Designing a nanobody against the hydrogenase maturation factor HypA

The target is HypA from Bacteroidota: MKKKHMHELSIAVNIVEIAEEEAKRAGVGEVLEITLEIGSLSGIVREALEFALGEAKKDSVLQNSEIKITEIKAMAKCSSCGNEFEAREVYDPCTKCDNPFSDIISGKDLVVRSIVI

The starting nanobody, numbered sequentially along its chain, is: EVQLVESGGGLVQPGGSLRLSCAASGRLFRRLSTAWFRQAPGQEREFVAGIRASDGSTLYADSVRGRFTNSRDNSKNTLYLQMNSLRAEDTAVYYCAAVLIAVGYDTKYASGYNYWGQGTLVTVSS

In silico complex, binder last:
């Protein structure tokens, strides 16, 4: 169904709200730049987020801001041998010992890295 | 930007108590997911306790559950770690860490945090 687009739009609205709070703290009406990090296992598609931000930023402190997006590769740690490796999928086996069980230790989030006023 | 400053470390005897504080700068405090980590000599940084920004829920490492209490005071932009029943193995430099998460969950891994304090030393010794 077309409701999948609500996920990225809700995210974009949240990002605008974060920027609005910071601009209010600093006493300014515009943000110069915001930098976002998207983990490869976050479930967020960069292009969909960019589209949603284009709509959500209208009439906000982000309307004329530079929006930078960085994609971060997810990392896992093998539950057997402790090897840390890039996880392209949740079930990727350890690159050292082939064990299928690992913890995803980073790359599952969307993070606001910086806001420049 | 977020700055974190830990305090409250010191020398205590086994079985004693100590309260660590982490003062956070910035207006985005309520949006931070936060954690305490510790690092003993020759060891990797180890997760101790965390508070998730999205719902205020807390998580504890098994090694400290029941002995440590993590909390926050939004009016003072301060995080606390109450450490009771201290043991020699709790000796470490304790770090406050934070991340501004738009979507996702706080993690028990140091790589998930991008703001760090300088650390405060806790020594548990007879």
């Amino acid at each position: 169904m077309k409701k999948k687009h609500m996920h990225e739009l809700s995210i974009a609205v949240n990002i605008v709200e974060i920027a609005e709070e910071e601009a209010k703290r600093a006493g300014v009406g515009e943000v110069l730049e915001i930098t976002l990090e998207i983990g490869s296992l976050s479930g967020i598609v960069r292009e969909a987020l960019e589209f949603a931000l284009g709509e959500a930023k209208k009439d906000s402190v982000l309307q004329n801001s530079e929006i930078k997006i960085t994609e971060i590769k997810a990392m896992a740690k093998c539950s057997s041998c402790g090897n840390e490796f890039e996880a392209r999928e949740v079930y990727d086996p350890c690159t050292k010992c082939d064990n299928p069980f690992s913890d995803i230790i980073s790359g599952k989030d969307l993070v606001v890295r910086s806001i420049v006023i | 930007e977020v700055q974190l400053v830990e305090s409250g470390g010191g020398l205590v005897q086994p079985g004693g108590s100590l309260r660590l504080s982490c003062a956070a700068s910035g207006r985005l405090f309520r949006r931070l997911s936060t954690a305490w980590f510790r690092q003993a000599p020759g060891q990797e940084r180890e997760f101790v306790a965390g508070i998730r920004a999205s719902d205020g829920s807390t998580l504890y490492a098994d090694s400290v559950r029941g002995r440590f209490t993590n909390s926050r005071d939004n009016s003072k932009n301060t995080l606390y770690l109450q450490m009771n029943s201290l043991r020699a193995e709790d000796t470490a430099v304790y770090y406050c860490a934070a991340v501004l998460i738009a979507v996702g969950y706080d993690t028990k891994y140091a790589s998930g945090y991008n703001y760090w304090g300088q650390g405060t030393l806790v020594t548990v010794s007879s």

Every structure here is a computed model of the two proteins together, and every outcome is a prediction rather than a measurement.

1. The binder's R31, in CDR1, forms salt bridges with the target's E17 and E21, hydrogen bonds to N14 and rests against I18 and E21. What does R31→I do? The variant is predicted to bind far more weakly, so the starting nanobody remains the working design. No reliable placement on the target emerges. Isoleucine gives up both charge and reach, and its short, branched side chain probably suits this largely polar helix face poorly.

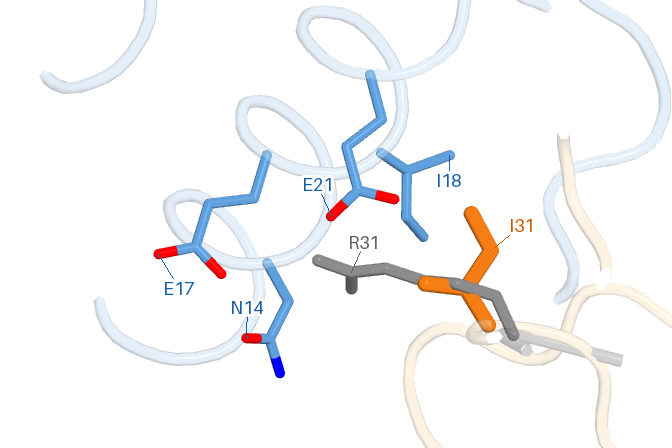
R31→I beside target N14, E17, I18 and E21, with the old side chain in gray, the new one in orange and target residues in blue. In every panel, a dashed line is a polar contact in that particular model; a bond that most other predictions lack is treated as absent in the text.

2. In CDR3, the binder's N114 lies against the target's R113. Does lengthening it by one carbon, with N114→Q, matter? The change is predicted to be tolerated, with about the same ranking, and is not adopted. Glutamine hydrogen bonds to the backbone of target V112 in place of the R113 contact, which looks like an even trade.

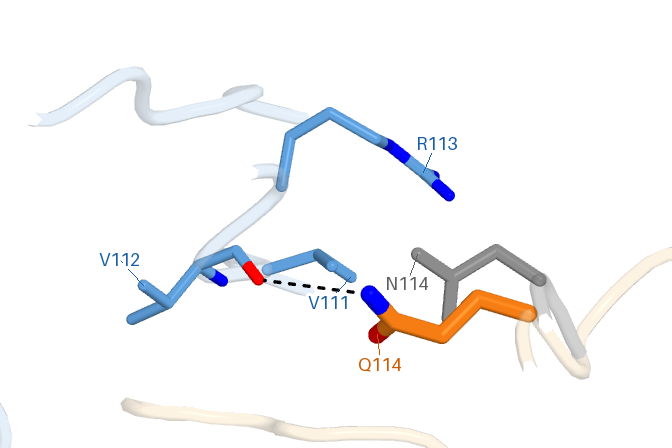
N114→Q with target V111, V112 and R113.

3. Also in CDR3, Y109 hydrogen bonds to the target's D103 and leans on D103 and I105, while S111 hydrogen bonds to the backbone of target I105. How do Y109→F and S111→D fare together? The pair ranks lower and is set aside. Phenylalanine sits against target D103, I104 and I105, but aspartate only grazes I105, and neither keeps its predecessor's hydrogen bond. At target E21, binder L28 gains a contact and binder R30 loses its salt bridge. The missing hydroxyls may be the cost, or a new negative charge near the target's D103, but this round cannot separate the changes.

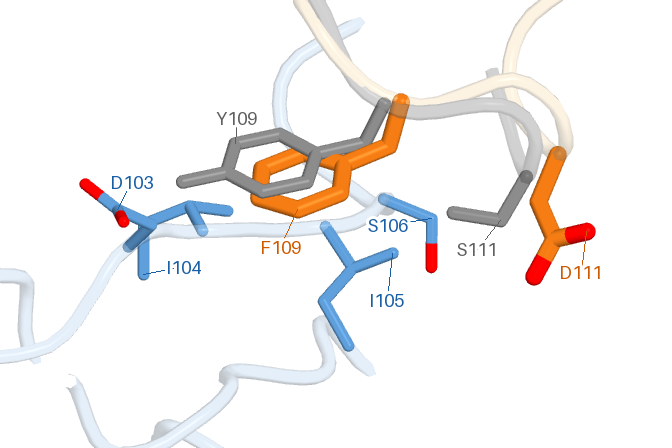
Y109→F and S111→D with target D103, I104, I105 and S106.

4. The binder's L100 touches the target's V112 and pairs with it backbone to backbone, while G104, further along CDR3, only brushes target D109. What follows from L100→P with G104→K? This is expected to be a much weaker binder, and the working design stands. The model finds no convincing arrangement for the complex. Proline lacks a backbone NH and fits poorly in paired strands, so it plausibly disrupts the link to V112, although the loss of a flexible glycine may also contribute.

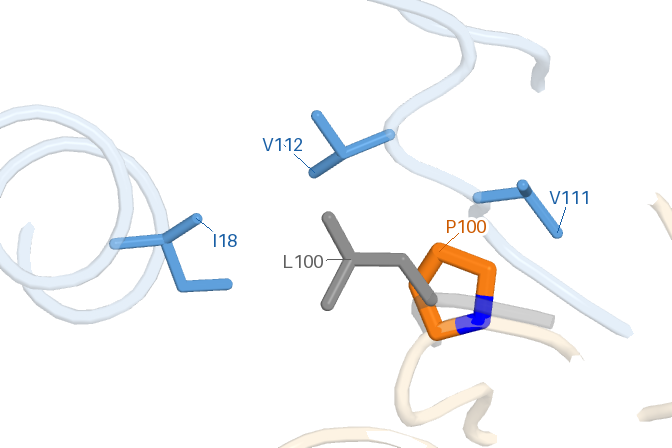
L100→P, with the variant laid onto the earlier design's pose, near target I18, V111 and V112.

5. L28 in the binder's CDR1 makes only glancing contact with target I18, E21, E22 and I115. V103 in CDR3 nestles against target I11 and I44 and shares a backbone hydrogen bond with L110. How does the design respond to L28→P and V103→P? It ranks far lower, and neither change is kept. Its position on the target becomes uncertain. Proline at 103 could break the backbone pairing with L110, and proline at 28 could reshape CDR1, so either may be responsible.

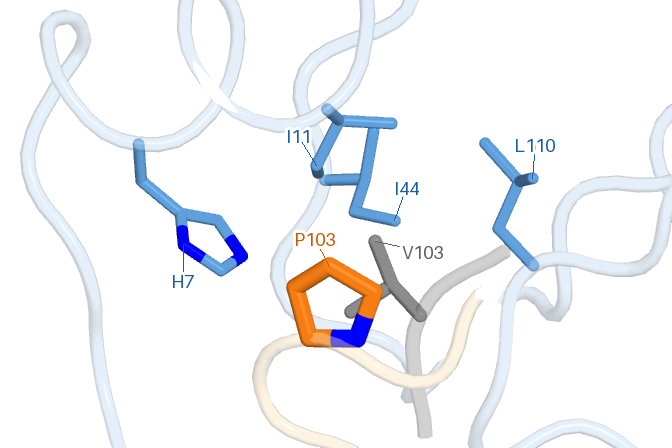
V103→P among target H7, I11, I44 and L110.

6. The binder's V99, in CDR3, rests on the target's V111, and V103 has the contacts just described. What if each gains a carbon, through V99→I and V103→I? Binding is predicted to be weaker, so both valines stay. I99 still meets target V111, while I103 touches target I11 and L110 but loses the I44 contact and the backbone hydrogen bond. A salt bridge also appears between binder framework residue E44 and target K77. Extra bulk at one or both positions may keep CDR3 from lying close along the target's strand.

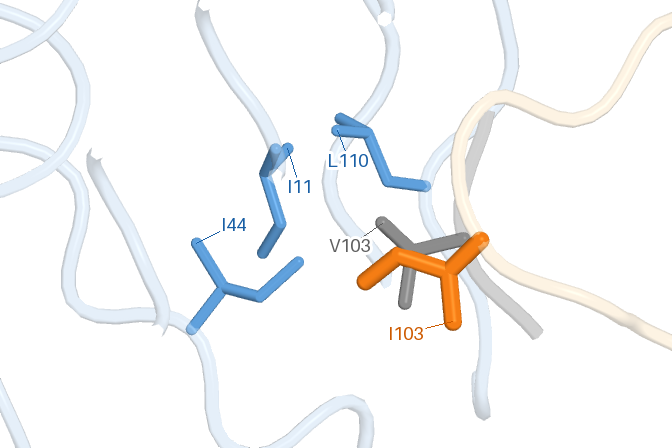
V103→I with target I11, I44 and L110.

7. Back at the binder's N114, which leans on target R113, what is the effect of N114→P? The change is predicted to be damaging and is dropped. There is no dependable model of the complex from which to read new contacts. Since glutamine is tolerated here, asparagine itself seems dispensable, and the likelier problem is the constraint that proline puts on the backbone near the end of CDR3.

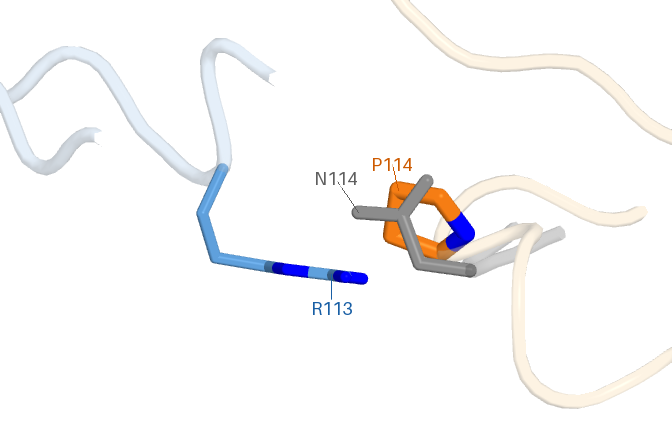
N114→P next to target R113.

8. Threonine has nearly the shape of valine, with a hydroxyl replacing a methyl group. How does V99→T fare where the binder's valine meets target V111? The variant is expected to be a weaker binder, and the working design keeps V99. The docking is too uncertain to inspect, but a hydroxyl pressed against a hydrophobic side chain would probably give up its water without finding a new partner.

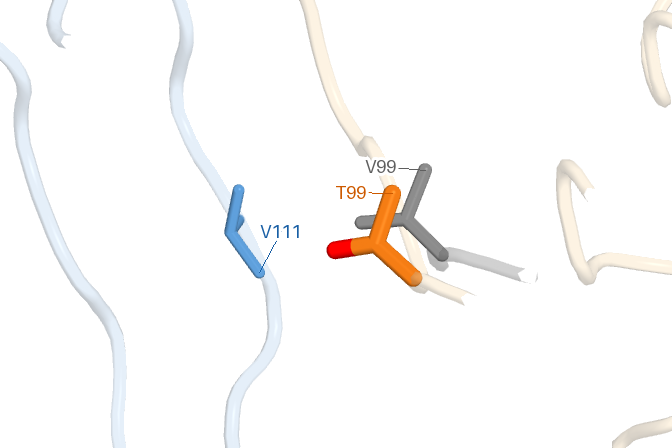
V99→T next to target V111.

9. The binder's A102, in CDR3, works through its backbone, hydrogen bonding to the target's N14 and to the backbone of L110. What comes of A102→V? This variant is predicted to bind more tightly and becomes the working design. Valine keeps the backbone bond to L110, though not the bond to N14, and settles against target I15, L110 and V111. Nearby, binder V103 trades target I44 for L110, and binder N114 loses its packing against target R113. The larger side chain probably fills hydrophobic space between the target's helix and strand that alanine leaves open.

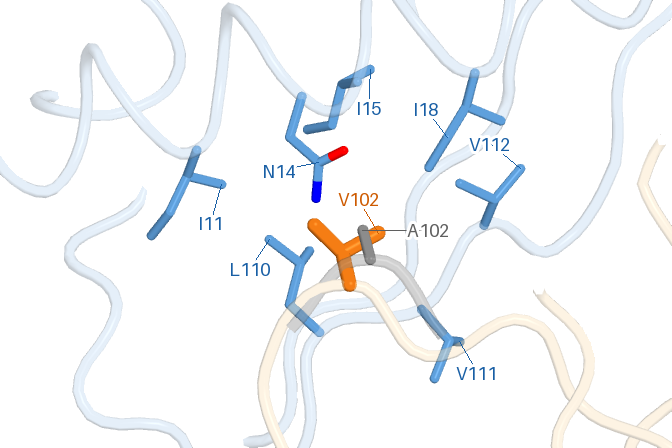
A102→V among target I11, N14, I15, I18, L110, V111 and V112.

10. Next door, the binder's V103 now touches target I11 and L110 and still pairs with the L110 backbone. What happens when V103→G removes its side chain? The design ranks higher, and G103 joins V102 in the working design. Glycine retains only the backbone hydrogen bond. In CDR1, R27 takes over the salt bridge to target E21 from R31, which now lies against target E17, while binder Y105 loses its backbone bond to target D109. These contacts do not clearly explain the gain. With valine at 102, a small, flexible neighbor may let the loop sit with less strain.

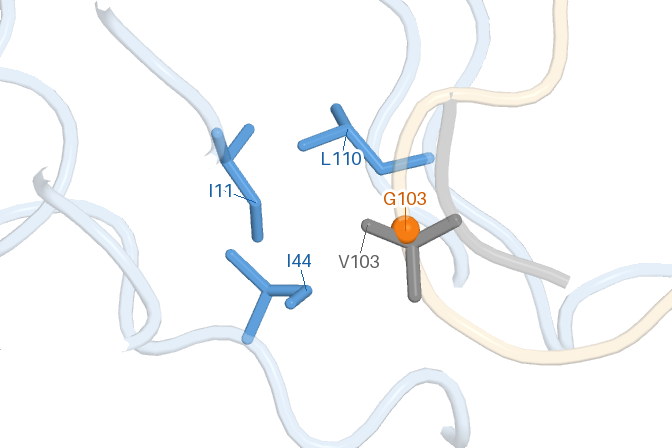
V103→G with target I11, I44 and L110.

11. The binder's R31 now has a salt bridge with target E17, a hydrogen bond to N14 and close contact with E17 and I18. Where does R31→M leave the design? It ranks about the same, and arginine stays. Methionine loses the polar interactions but stretches along target E17, I18 and E21, and the backbone of binder E1 gains a hydrogen bond to target E22. Set beside round 1, this suggests that length and flexibility matter more here than charge. The comparison is imperfect, however, because the working design has changed in between.

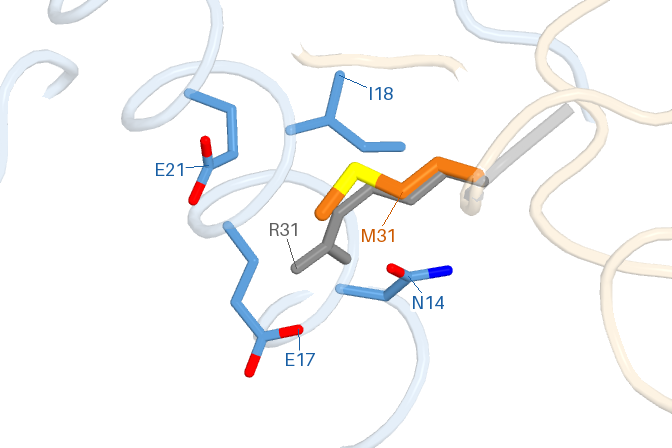
R31→M beside target N14, E17, I18 and E21.

12. G103 of the binder holds the target only through a backbone hydrogen bond with L110. What does G103→P bring? It is predicted to be severely damaging, so glycine is retained. No trustworthy binding geometry is found. Unlike round 5, this round isolates the proline, and it supports the idea that position 103 needs a backbone free to pair with the target's strand.

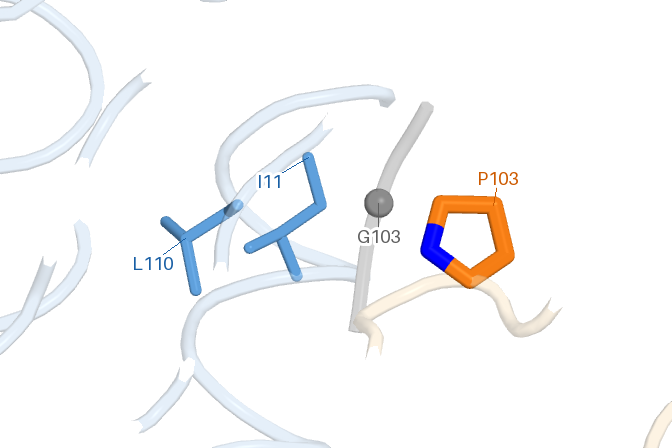
G103→P near target I11 and L110.

13. The binder's R27 lies along target E21, K24 and R25, forming a salt bridge with E21 while sitting near the like charge of K24. Binder G104 just skims target S42, K108 and D109. How do R27→Y and G104→S play out? The result is expected to be a far weaker binder and is discarded. Tyrosine instead meets target E22, S114 and I115, hydrogen bonding to the I115 backbone, while serine finds no lasting partner. Among other shifts, binder L28 loses its contact with target I18, and binder R31 regains a salt bridge with E21. A rearranged CDR1 could explain the drop, as could a CDR3 turn that needs glycine.

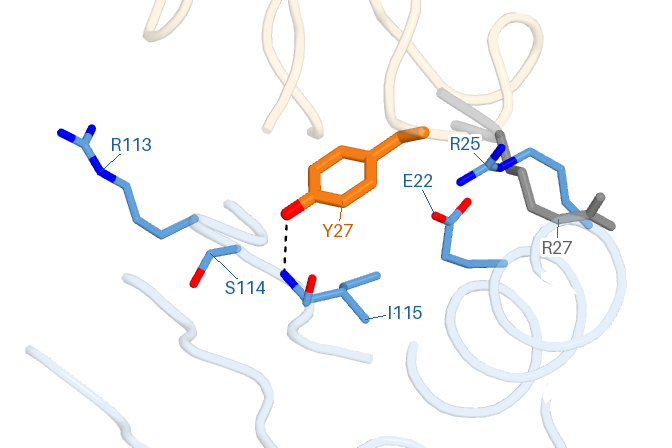
R27→Y, with the old binder laid onto the new pose, near target E22, R25, R113, S114 and I115.

14. The binder's V99 still sits on target V111. What is the result of V99→L, which supplies a longer hydrophobic side chain? The variant ranks far lower, leaving the working design as it is. Leucine also touches V111, so the local contact does not explain the loss. Farther off, the salt bridge to target E21 passes from binder R27 back to R31, hinting that the nanobody has shifted. Together with rounds 6 and 8, this suggests that position 99 needs both the size and the nonpolar character of valine.

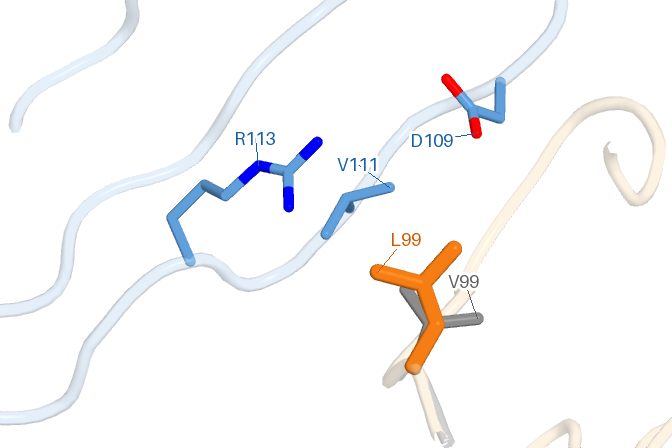
V99→L with target D109, V111 and R113.

15. In the working design, the binder's L28 rests against I18 on the target's helix. How does L28→N, similar in outline but polar, perform? It is predicted to bind much more weakly and is not carried forward. The model cannot place this variant with confidence. An amide is probably a poor partner for the hydrocarbon side chain of I18, and leucine may also help hold CDR1 in shape.

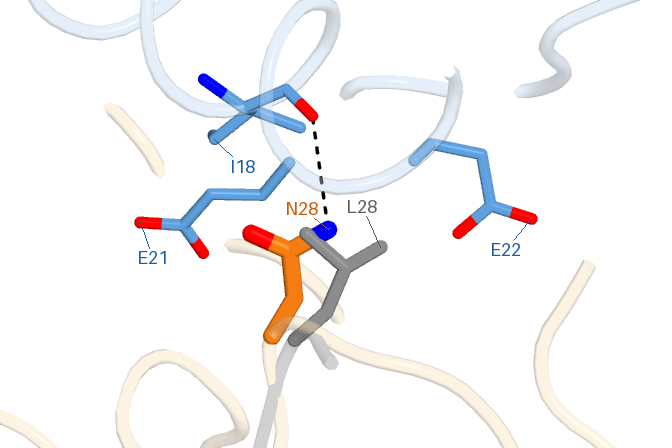
L28→N near target I18, E21 and E22.

16. What about L28→I, which offers the target's I18 the same atoms as the binder's leucine, branched differently? This variant ranks far lower, and leucine stays. Isoleucine loses the I18 contact and only brushes target E21 and E22. Binder R27 lets go of target E21 and K24, while binder R30 and R31 form salt bridges with E21. Hydrophobicity alone seems insufficient, perhaps because branching next to the backbone alters how the loop lies on the helix.

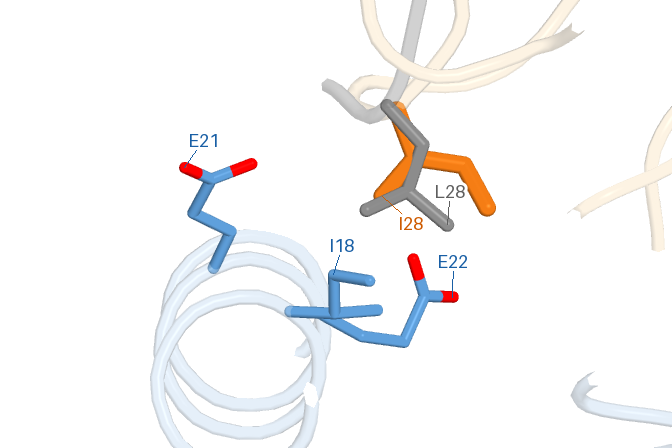
L28→I near target I18, E21 and E22.

17. The binder's I101, in CDR3, makes only faint contact with target D109, L110 and V111. In the current model, binder N114 touches target R113 and hydrogen bonds to it. What do I101→R and N114→H do together? The pair is predicted to be advantageous, and both enter the working design. Arginine lies against target D109 and V111 and forms a salt bridge with D109. Histidine keeps the interactions with R113 and also reaches V111, while binder V102 loses a contact with target V112. The new charge pairing and fuller cover of V111 are plausible reasons, but neither change is tested alone.

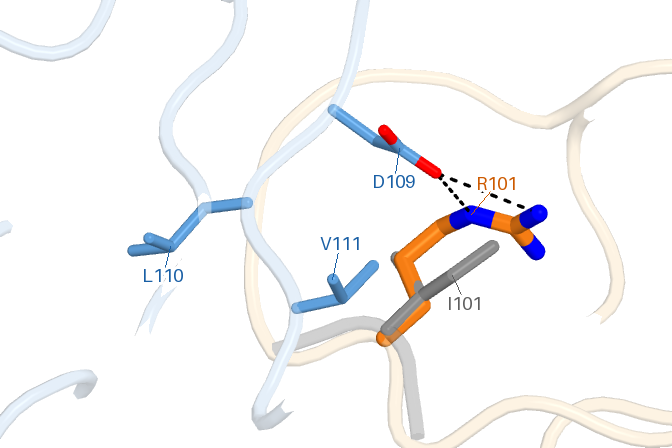
I101→R with target D109, L110 and V111.

The best design overall carries I101→R, A102→V, V103→G and N114→H. It ranks far higher than the starting nanobody, and its interface is modeled with confidence. Its sequence is: EVQLVESGGGLVQPGGSLRLSCAASGRLFRRLSTAWFRQAPGQEREFVAGIRASDGSTLYADSVRGRFTNSRDNSKNTLYLQMNSLRAEDTAVYYCAAVLRVGGYDTKYASGYHYWGQGTLVTVSS

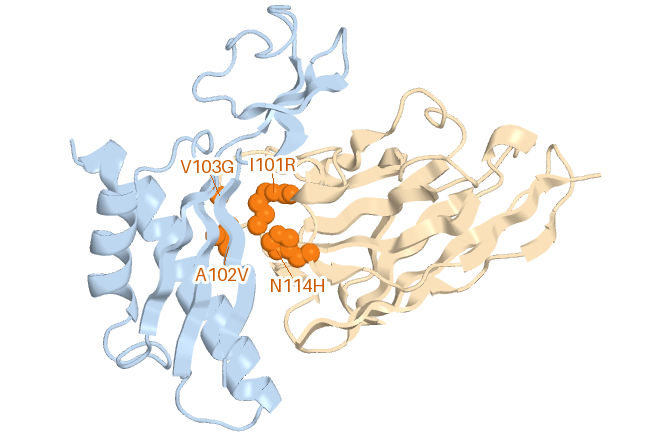
The whole final complex, with the target in pale blue, the binder in pale orange and the side chains that differ from the start as orange spheres.

The predictions favor a binder whose CDR3 runs along the target's strand, with binder L100, V102, G103 and Y105 pairing backbone to backbone with target V112, L110 and K108. Along this stretch they favor valine at 99 against target V111, valine at 102 reaching toward target I11 and I15, and glycine beside it at 103. Arginine at 101, facing target D109, and histidine at 114, against target V111 and R113, are favored as a pair. The hydroxyls of binder Y109 and S111, which bond to target D103 and I105, appear worth keeping, though they too are only tested together.

On the target's helix, the predictions favor leucine at binder position 28 against I18, and a long, flexible side chain such as arginine or methionine at 31. Binder R27 supplies the salt bridge to target E21. The predictions argue against proline in the strand-pairing stretch or at 114, larger or polar replacements for V99, asparagine at 28, and isoleucine at either 28 or 31.